# A nanobody against a transposase IS200-like protein

A tyrosine on one of the target's helices lay against the starting nanobody's CDR2, near a loop rich in arginine and lysine. The target was a transposase IS200-like domain-containing protein from Bacteroidota.

Target sequence: MSEKYKVRDQDGNYFITLTVIQWIDLFTRDRYIHIFEDSLNYCIKEKGLVVYAYVIMPSHIHMIVGTKNKPINDIIRDLKKYTSKSFIEAIKEPGESRTEWLLSTLSFFAKKSKRHTHYKVWKDGFHPKIMDRNRKIEATFNYIHYNPVAAGYVRNEHEWIHSSASAYIDGGQCPVEITKWFE

Starting nanobody: EVQLVESGGGLVQPGGSLTLSCAASGSTFDDYDMAWYRQAPGKKRELVAGILVYDIPFYMDSVKGRFTISRDNAKNSVYLQMNSLRAEDTAVYYCAAALDPKRLFPDAPDYWGQGTLVTVSS

Predicted structure:
Amino acid sequence: MSEKYKVRDQDGNYFITLTVIQWIDLFTRDRYIHIFEDSLNYCIKEKGLVVYAYVIMPSHIHMIVGTKNKPINDIIRDLKKYTSKSFIEAIKEPGESRTEWLLSTLSFFAKKSKRHTHYKVWKDGFHPKIMDRNRKIEATFNYIHYNPVAAGYVRNEHEWIHSSASAYIDGGQCPVEITKWFE
Amino acid sequence: EVQLVESGGGLVQPGGSLTLSCAASGSTFDDYDMAWYRQAPGKKRELVAGILVYDIPFYMDSVKGRFTISRDNAKNSVYLQMNSLRAEDTAVYYCAAALDPKRLFPDAPDYWGQGTLVTVSS
């Protein structure tokens, strides 16, 4: 199967990865995690985004996503644009000890970009992989939820509250309005 | 049944680069999550990096930013590009395959290769 993205595949379900440039550990503070979670919920409610699973790691985010009515590329572009702006505003707020080097680093990489932006937060693209084989789909959910355990942050998947794990494993809740793929 | 054969090991100076290759045969490669492990003398075998189905890579902290894993399903192959090599990267490197990514953590894949030696020394 070609990994190239096609317009007709915009209606499919995809595994995606969003990575902070230079693998910066932006999501070690709740303020950035909450911005991202809130932005996901806004896209779910207002832009037709469907989130089946997610995990917020310190420097990157994995999700399984789909869409109800808008091209997924447009939704993710809008999400990245909005979160970039919100993250920069939050970095400038009191309580962030890394302000100077974060802004300097993000500005440096924006200057290397062909686009006219003041700061670059996200690596380019979102690396969509079409979710089209049942066995691989379940394994991908397992990977997303196991990420924090493999990294040594928690002993069990559901202990990582910045993910969909609790909704799938122990009947709990998560901050993002996910749509369960199984059941 | 999958058979895994590693290649590309050798002697390299600190700061240098090597590309390891793993060729798979015998079964449907596309269905397997793949990983590289390494075992230094006197130490336990440890996970280094993996690449799941759908070409989803992951890296352990010790190699993140220096190593890049990739797969080519048409060639039934997995590659590990190792840059900025250090003396502590010296080990026998093993290719491994699993049908469930949890089996990769910490070291229970379904199939192992025989290993290729990487020595980082001046």

All structures and changes in binding were predicted, not measured. Each design was ranked against the reference, the best design up to that point. Numbering is sequential along each chain: Phe15 and residues from 129 upward are the target's, and all others named are the nanobody's.

## CDR2 and its neighbouring loops

The first design combined Y54F, L99I, K102R and P106R. Tyr54 had lain against the target's Lys129, Met131 and Lys136 and hydrogen-bonded to the Arg133 backbone. Leu99 grazed Arg135, Lys102 touched Asn142 and Tyr146 and paired with Glu157, and Pro106 had no steady partner. The variant was predicted to bind far better and became the reference.

In a shifted pose, Phe54 met Phe15, Lys136, Ala139 and Thr140, and Ile99 made a backbone hydrogen bond to Arg135. Arg102 kept the lysine's partners, while Arg106 hydrogen-bonded to Tyr146. No single mutation could be credited.

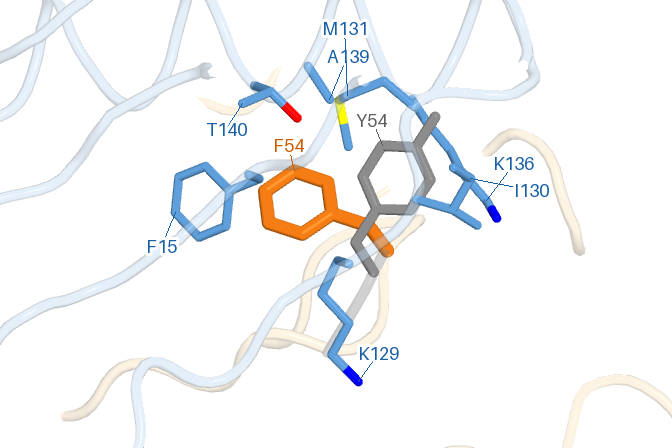
Y54F near Phe15, Met131 and Lys136, with the old side chain gray, the new one orange and target residues blue. Each close-up shows one of several predicted models, with close polar atoms joined by dashes; a bond that most other predictions lack is treated as absent in the text.

D33Y replaced a CDR1 aspartate that skimmed the target's Arg135 and Ala139. For predicted binding, it was very harmful. No reliable pose emerged, perhaps because the ring lacked room.

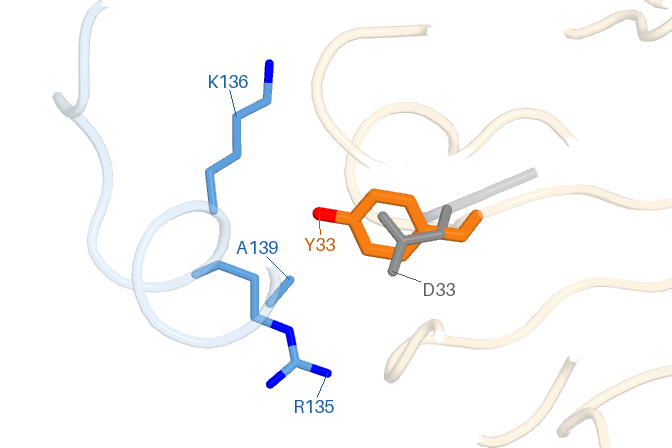
D33Y beside target Arg135, Lys136 and Ala139.

L52I, V53N, R102S and R106M changed residues touching, respectively, Tyr143, Arg135 and Lys136, the Glu157 patch, and Tyr146. The variant showed much poorer predicted binding and could not be placed confidently. Serine's inability to form the salt bridge may have contributed.

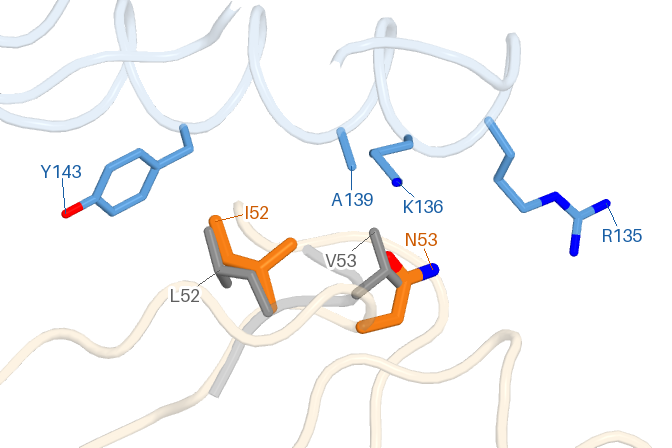
V53N and L52I near target Arg135, Lys136 and Tyr143.

F58W enlarged a ring that only brushed the target's Tyr143. The computed consequence was weakened binding. Trp58 did pack against Tyr143, but Asp31 lost its backbone hydrogen bond to Arg135, so the extra bulk possibly disturbed the fit elsewhere.

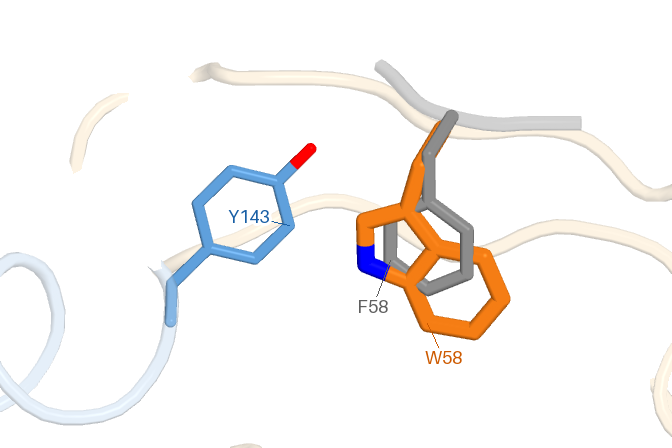
F58W beside target Tyr143.

F54Y restored a hydroxyl to the ring lying among Phe15, Lys136, Ala139 and Thr140. This design was predicted to bind better and became the reference. Tyr54 hydrogen-bonded to Arg133, Asp55 paired with Lys136, and Phe58 settled against Tyr143. These gains apparently outweighed losing Asp31's salt bridge to Arg133.

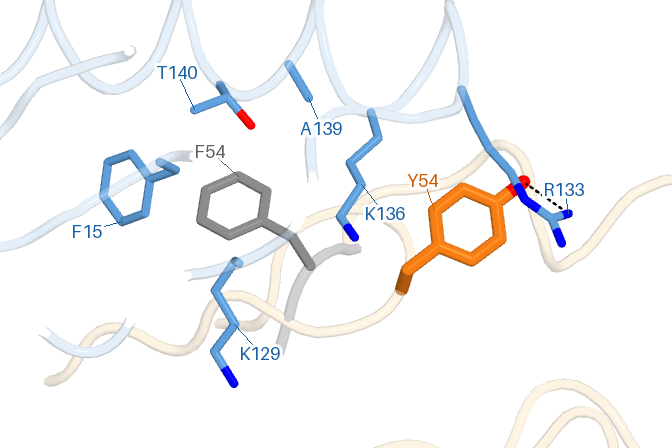
F54Y among target Phe15, Arg133 and Lys136.

## CDR3 and the helical face

T28N, I99R, R102K and R106P came together. Thr28 had no steady contact, Ile99 lay against Arg135, Arg102 paired with Glu157, and Arg106 now only grazed Tyr146. For modelled binding, the set was very harmful. Lys102 kept the salt bridge, but Tyr54 lost its hydrogen bond to Arg133 and Pro101 left Tyr143. Placing Arg99 beside the target's Arg135 may have brought charge repulsion.

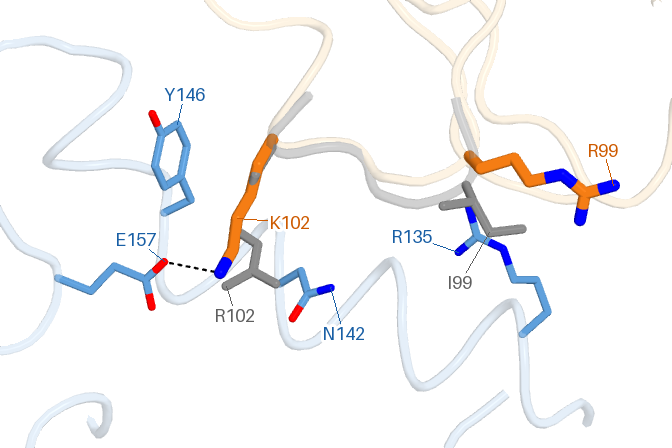
R102K and I99R near target Arg135, Tyr146 and Glu157.

P101A and R102K altered the proline resting on Ala139, Asn142 and Tyr143, and the arginine reaching Asn142, Tyr146 and Glu157. The variant showed poorer predicted binding. Ala101 made no lasting contact and Lys102 let go of Asn142, suggesting that packing along the helix mattered.

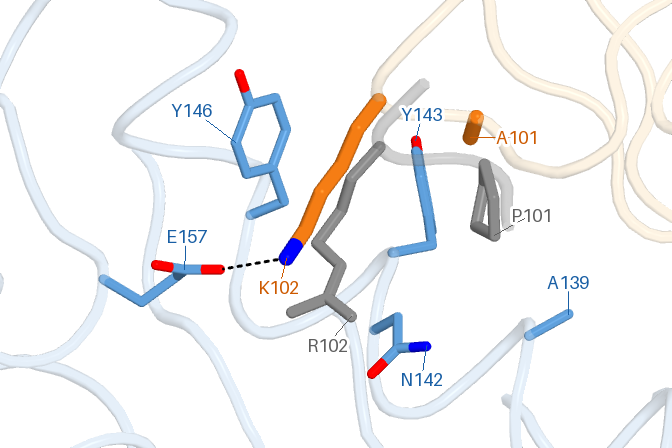
R102K and P101A near target Asn142, Tyr143 and Glu157.

The next design carried D55W, I56Q, F105I and R106W. Asp55 had bonded to Lys129 and Lys136, while Ile56 touched Phe15, Lys129 and Thr140. Phe105 covered Tyr143, Tyr146 and Ala150, and Arg106 skimmed Tyr146. The predicted consequence was greatly weakened binding, with no dependable pose. Removing a salt bridge while altering hydrophobic contacts in both loops was probably too much.

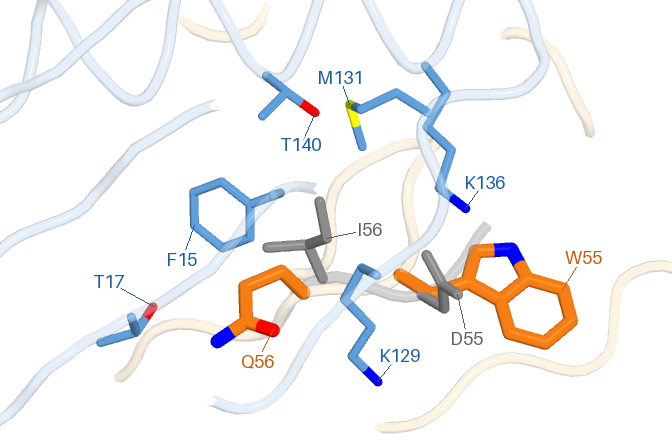
I56Q and D55W, laid onto the earlier design's pose, near target Phe15, Lys129 and Lys136.

P101H changed only the proline seated on the target's Ala139, Asn142 and Tyr143. This variant was predicted to bind far worse and had no convincing pose. Since the alanine design also lost ground, proline's compact shape and rigid backbone likely suited this spot.

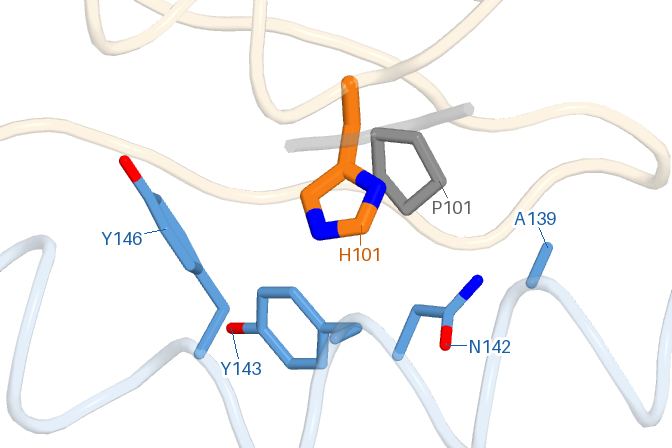
P101H near target Ala139, Asn142 and Tyr143.

## The basic loop and the Glu157 patch

Y54K and R102K replaced the ring against Arg133 and Lys136 and the arginine paired with Glu157. For predicted binding, the pair was very harmful. Lys54 found a salt bridge with Asp132 and Lys102 kept the arginine's partners, so lost aromatic packing seemed the likelier cause.

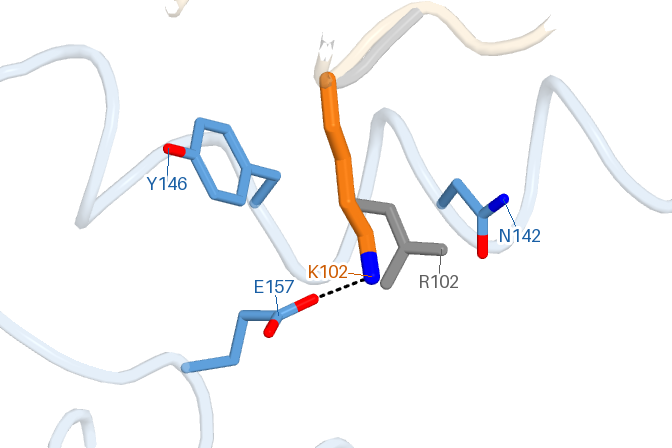
R102K beside target Asn142, Tyr146 and Glu157.

Y54H, D55N, I99E and R106L changed the residues hydrogen-bonded to Arg133, Lys129 and Arg135, plus one grazing Tyr146. The variant showed much poorer computed binding. Its pose was too uncertain to explain why, though asparagine could not have kept the salt bridge to Lys136.

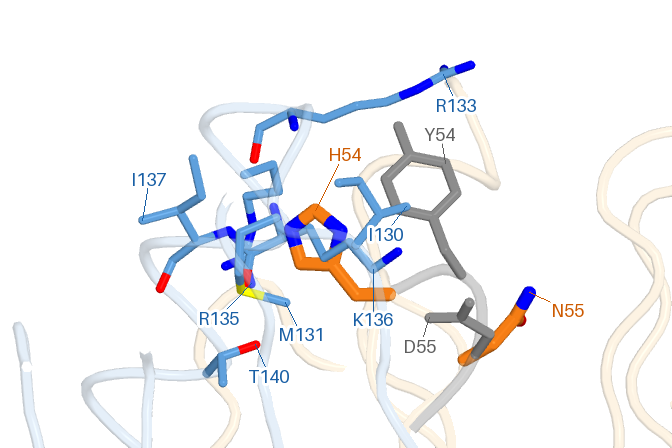
Y54H and D55N, laid onto the earlier design's pose, near target Met131, Arg133 and Lys136.

D33Y and R102N replaced the aspartate skimming Arg135 and Ala139 and the arginine spanning Asn142, Tyr146 and Glu157. The consequence was sharply weakened predicted binding, without a trustworthy pose. D33Y had already been costly alone, and a short, neutral residue at 102 presumably did not help.

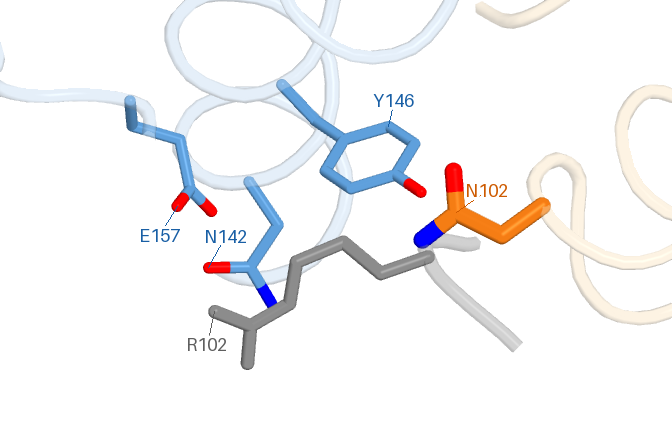
R102N beside target Asn142, Tyr146 and Glu157.

D33T and Y54F changed that same aspartate and the tyrosine against Arg133 and Lys136. This design was predicted to bind far better and became the reference. Thr33 just reached Ala139, and Phe54 lay against Met131, Arg133 and Ile137. Asp31 gained a salt bridge to Arg135 and Leu52 met Thr140, although the backbone hydrogen bonds to Arg135 and Asp55's salt bridge disappeared.

Only D33T separated this design from the earlier Phe54 reference, which it outranked, so the threonine deserved credit. With so little direct contact, it probably worked by letting neighbouring loops settle differently.

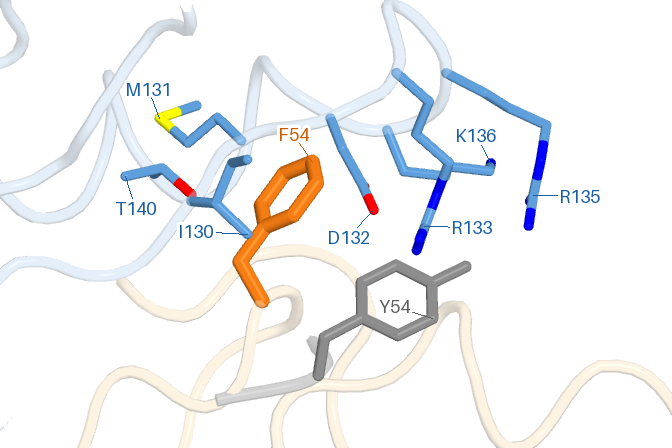
Y54F, with the old binder laid onto the new pose, near target Met131, Arg133 and Lys136.

## Between Lys129 and Tyr143

L52Y, V53Q, P101W and R102K followed. Leu52 had touched Thr140 and Tyr143, Val53 brushed Lys136 and Thr140, Pro101 sat on Ala139 and Tyr143, and Arg102 paired with Glu157. For modelled binding, the combination was very harmful. No reliable pose remained, plausibly because the large rings crowded the helix.

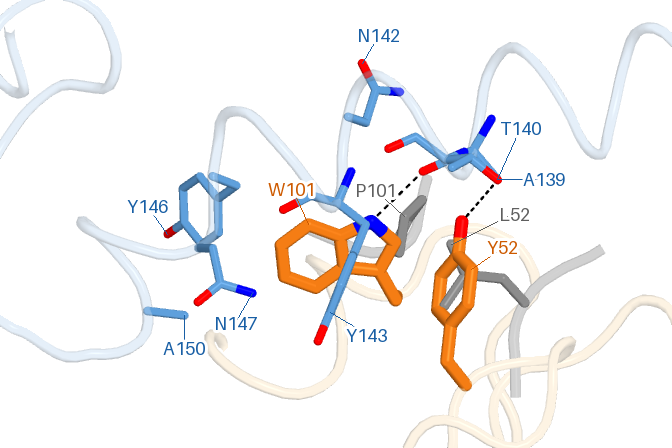
P101W and L52Y near target Ala139, Thr140 and Tyr143.

F54L and D55G replaced the ring on Met131, Arg133 and Ile137 and the aspartate with a backbone hydrogen bond to Lys129. The variant showed far poorer predicted binding. It adopted a different pose, with Leu54 against Arg135, Glu138 and Ala139, suggesting that the original pair had held CDR2 in register.

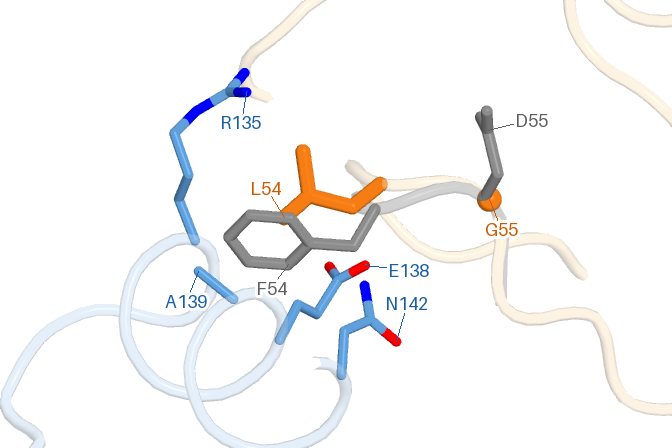
F54L and D55G, with the old binder laid onto the new pose, near target Arg135, Glu138 and Ala139.

D30E, V53P, F54L and I99L changed that same ring along with light contacts from Asp30 to Arg133, Val53 to Lys136 and Thr140, and Ile99 to Ala139. The computed consequence was much weaker binding. Glu30 gained a salt bridge to Arg133, but Leu54 touched only Lys136 and Asp31 lost its partners. The new charge pair apparently could not compensate.

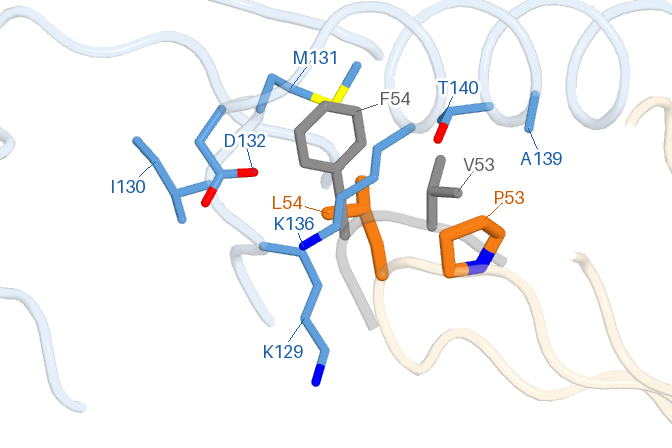
F54L and V53P near target Met131, Lys136 and Ala139.

D31T replaced the aspartate that paired with the target's Arg135 and leaned on Lys136. This variant was predicted to bind worse. Thr31 made no steady contact, which suggested that negative charge was useful beside this basic loop.

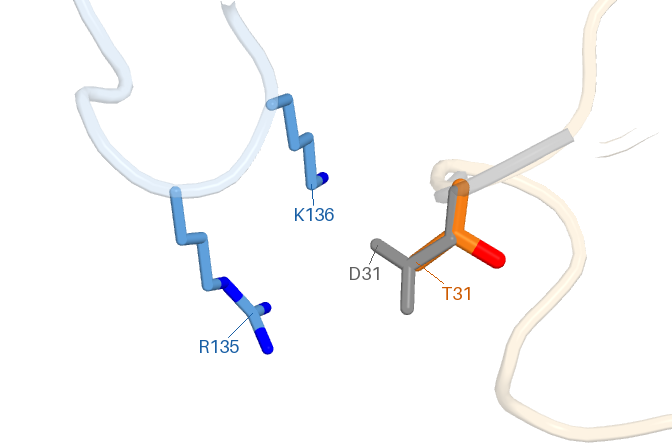
D31T beside target Arg135 and Lys136.

L52I and D55Q altered the leucine on Thr140 and Tyr143 and the aspartate bonded to Lys129. For predicted binding, the pair was very harmful. Ile52 kept only Tyr143, and Gln55 merely grazed Lys129, so side-chain branching, length or charge may have mattered here.

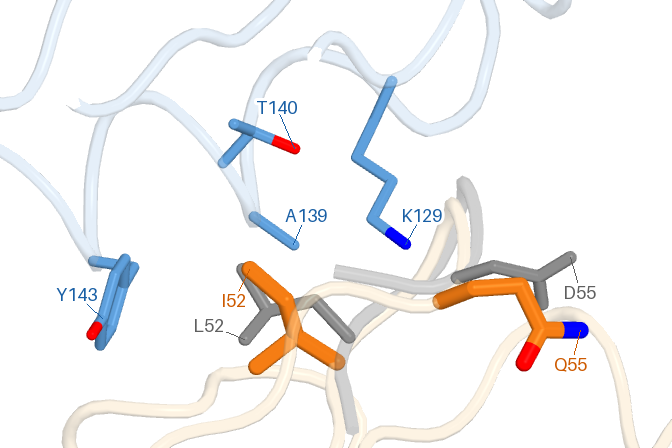
L52I and D55Q near target Lys129, Thr140 and Tyr143.

## The whole interface

The best design overall came from the D33T and Y54F step and also carried L99I, K102R and P106R. It was predicted to bind far better than the start, with a confidently modelled interface.

Its sequence: EVQLVESGGGLVQPGGSLTLSCAASGSTFDDYTMAWYRQAPGKKRELVAGILVFDIPFYMDSVKGRFTISRDNAKNSVYLQMNSLRAEDTAVYYCAAAIDPRRLFRDAPDYWGQGTLVTVSS

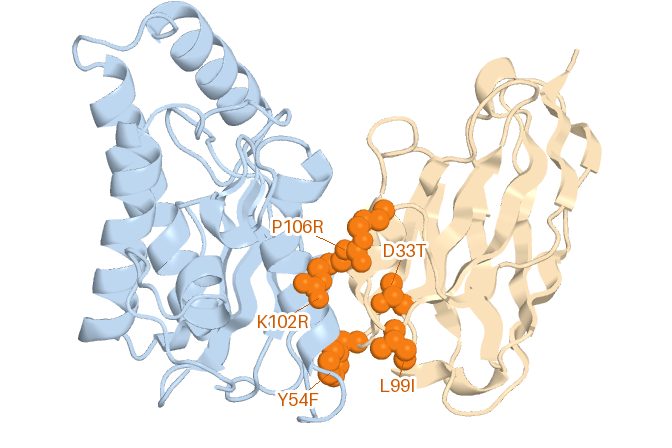
The whole complex, with the target pale blue, the nanobody pale orange and side chains that differ from the start as orange spheres.

Along the target's helical face, the predictions favored close hydrophobic packing from the nanobody's Leu52, Phe58, Pro101 and Phe105 around Tyr143. Beside them, Asp100 hydrogen-bonded to Asn142 and a long cationic side chain at 102 reached Glu157. The best design used arginine there, though it was never compared with lysine in isolation.

Around the basic loop and nearby strands, they favored an aromatic ring at 54, an acid at 31 facing Arg135, and a small, neutral threonine at 33, with Asp55 and Ile56 retained against Lys129. They argued against bulky rings at 33 or 101, tryptophan at 58, and combinations that removed the ring at 54 or replaced Leu52 or Asp55.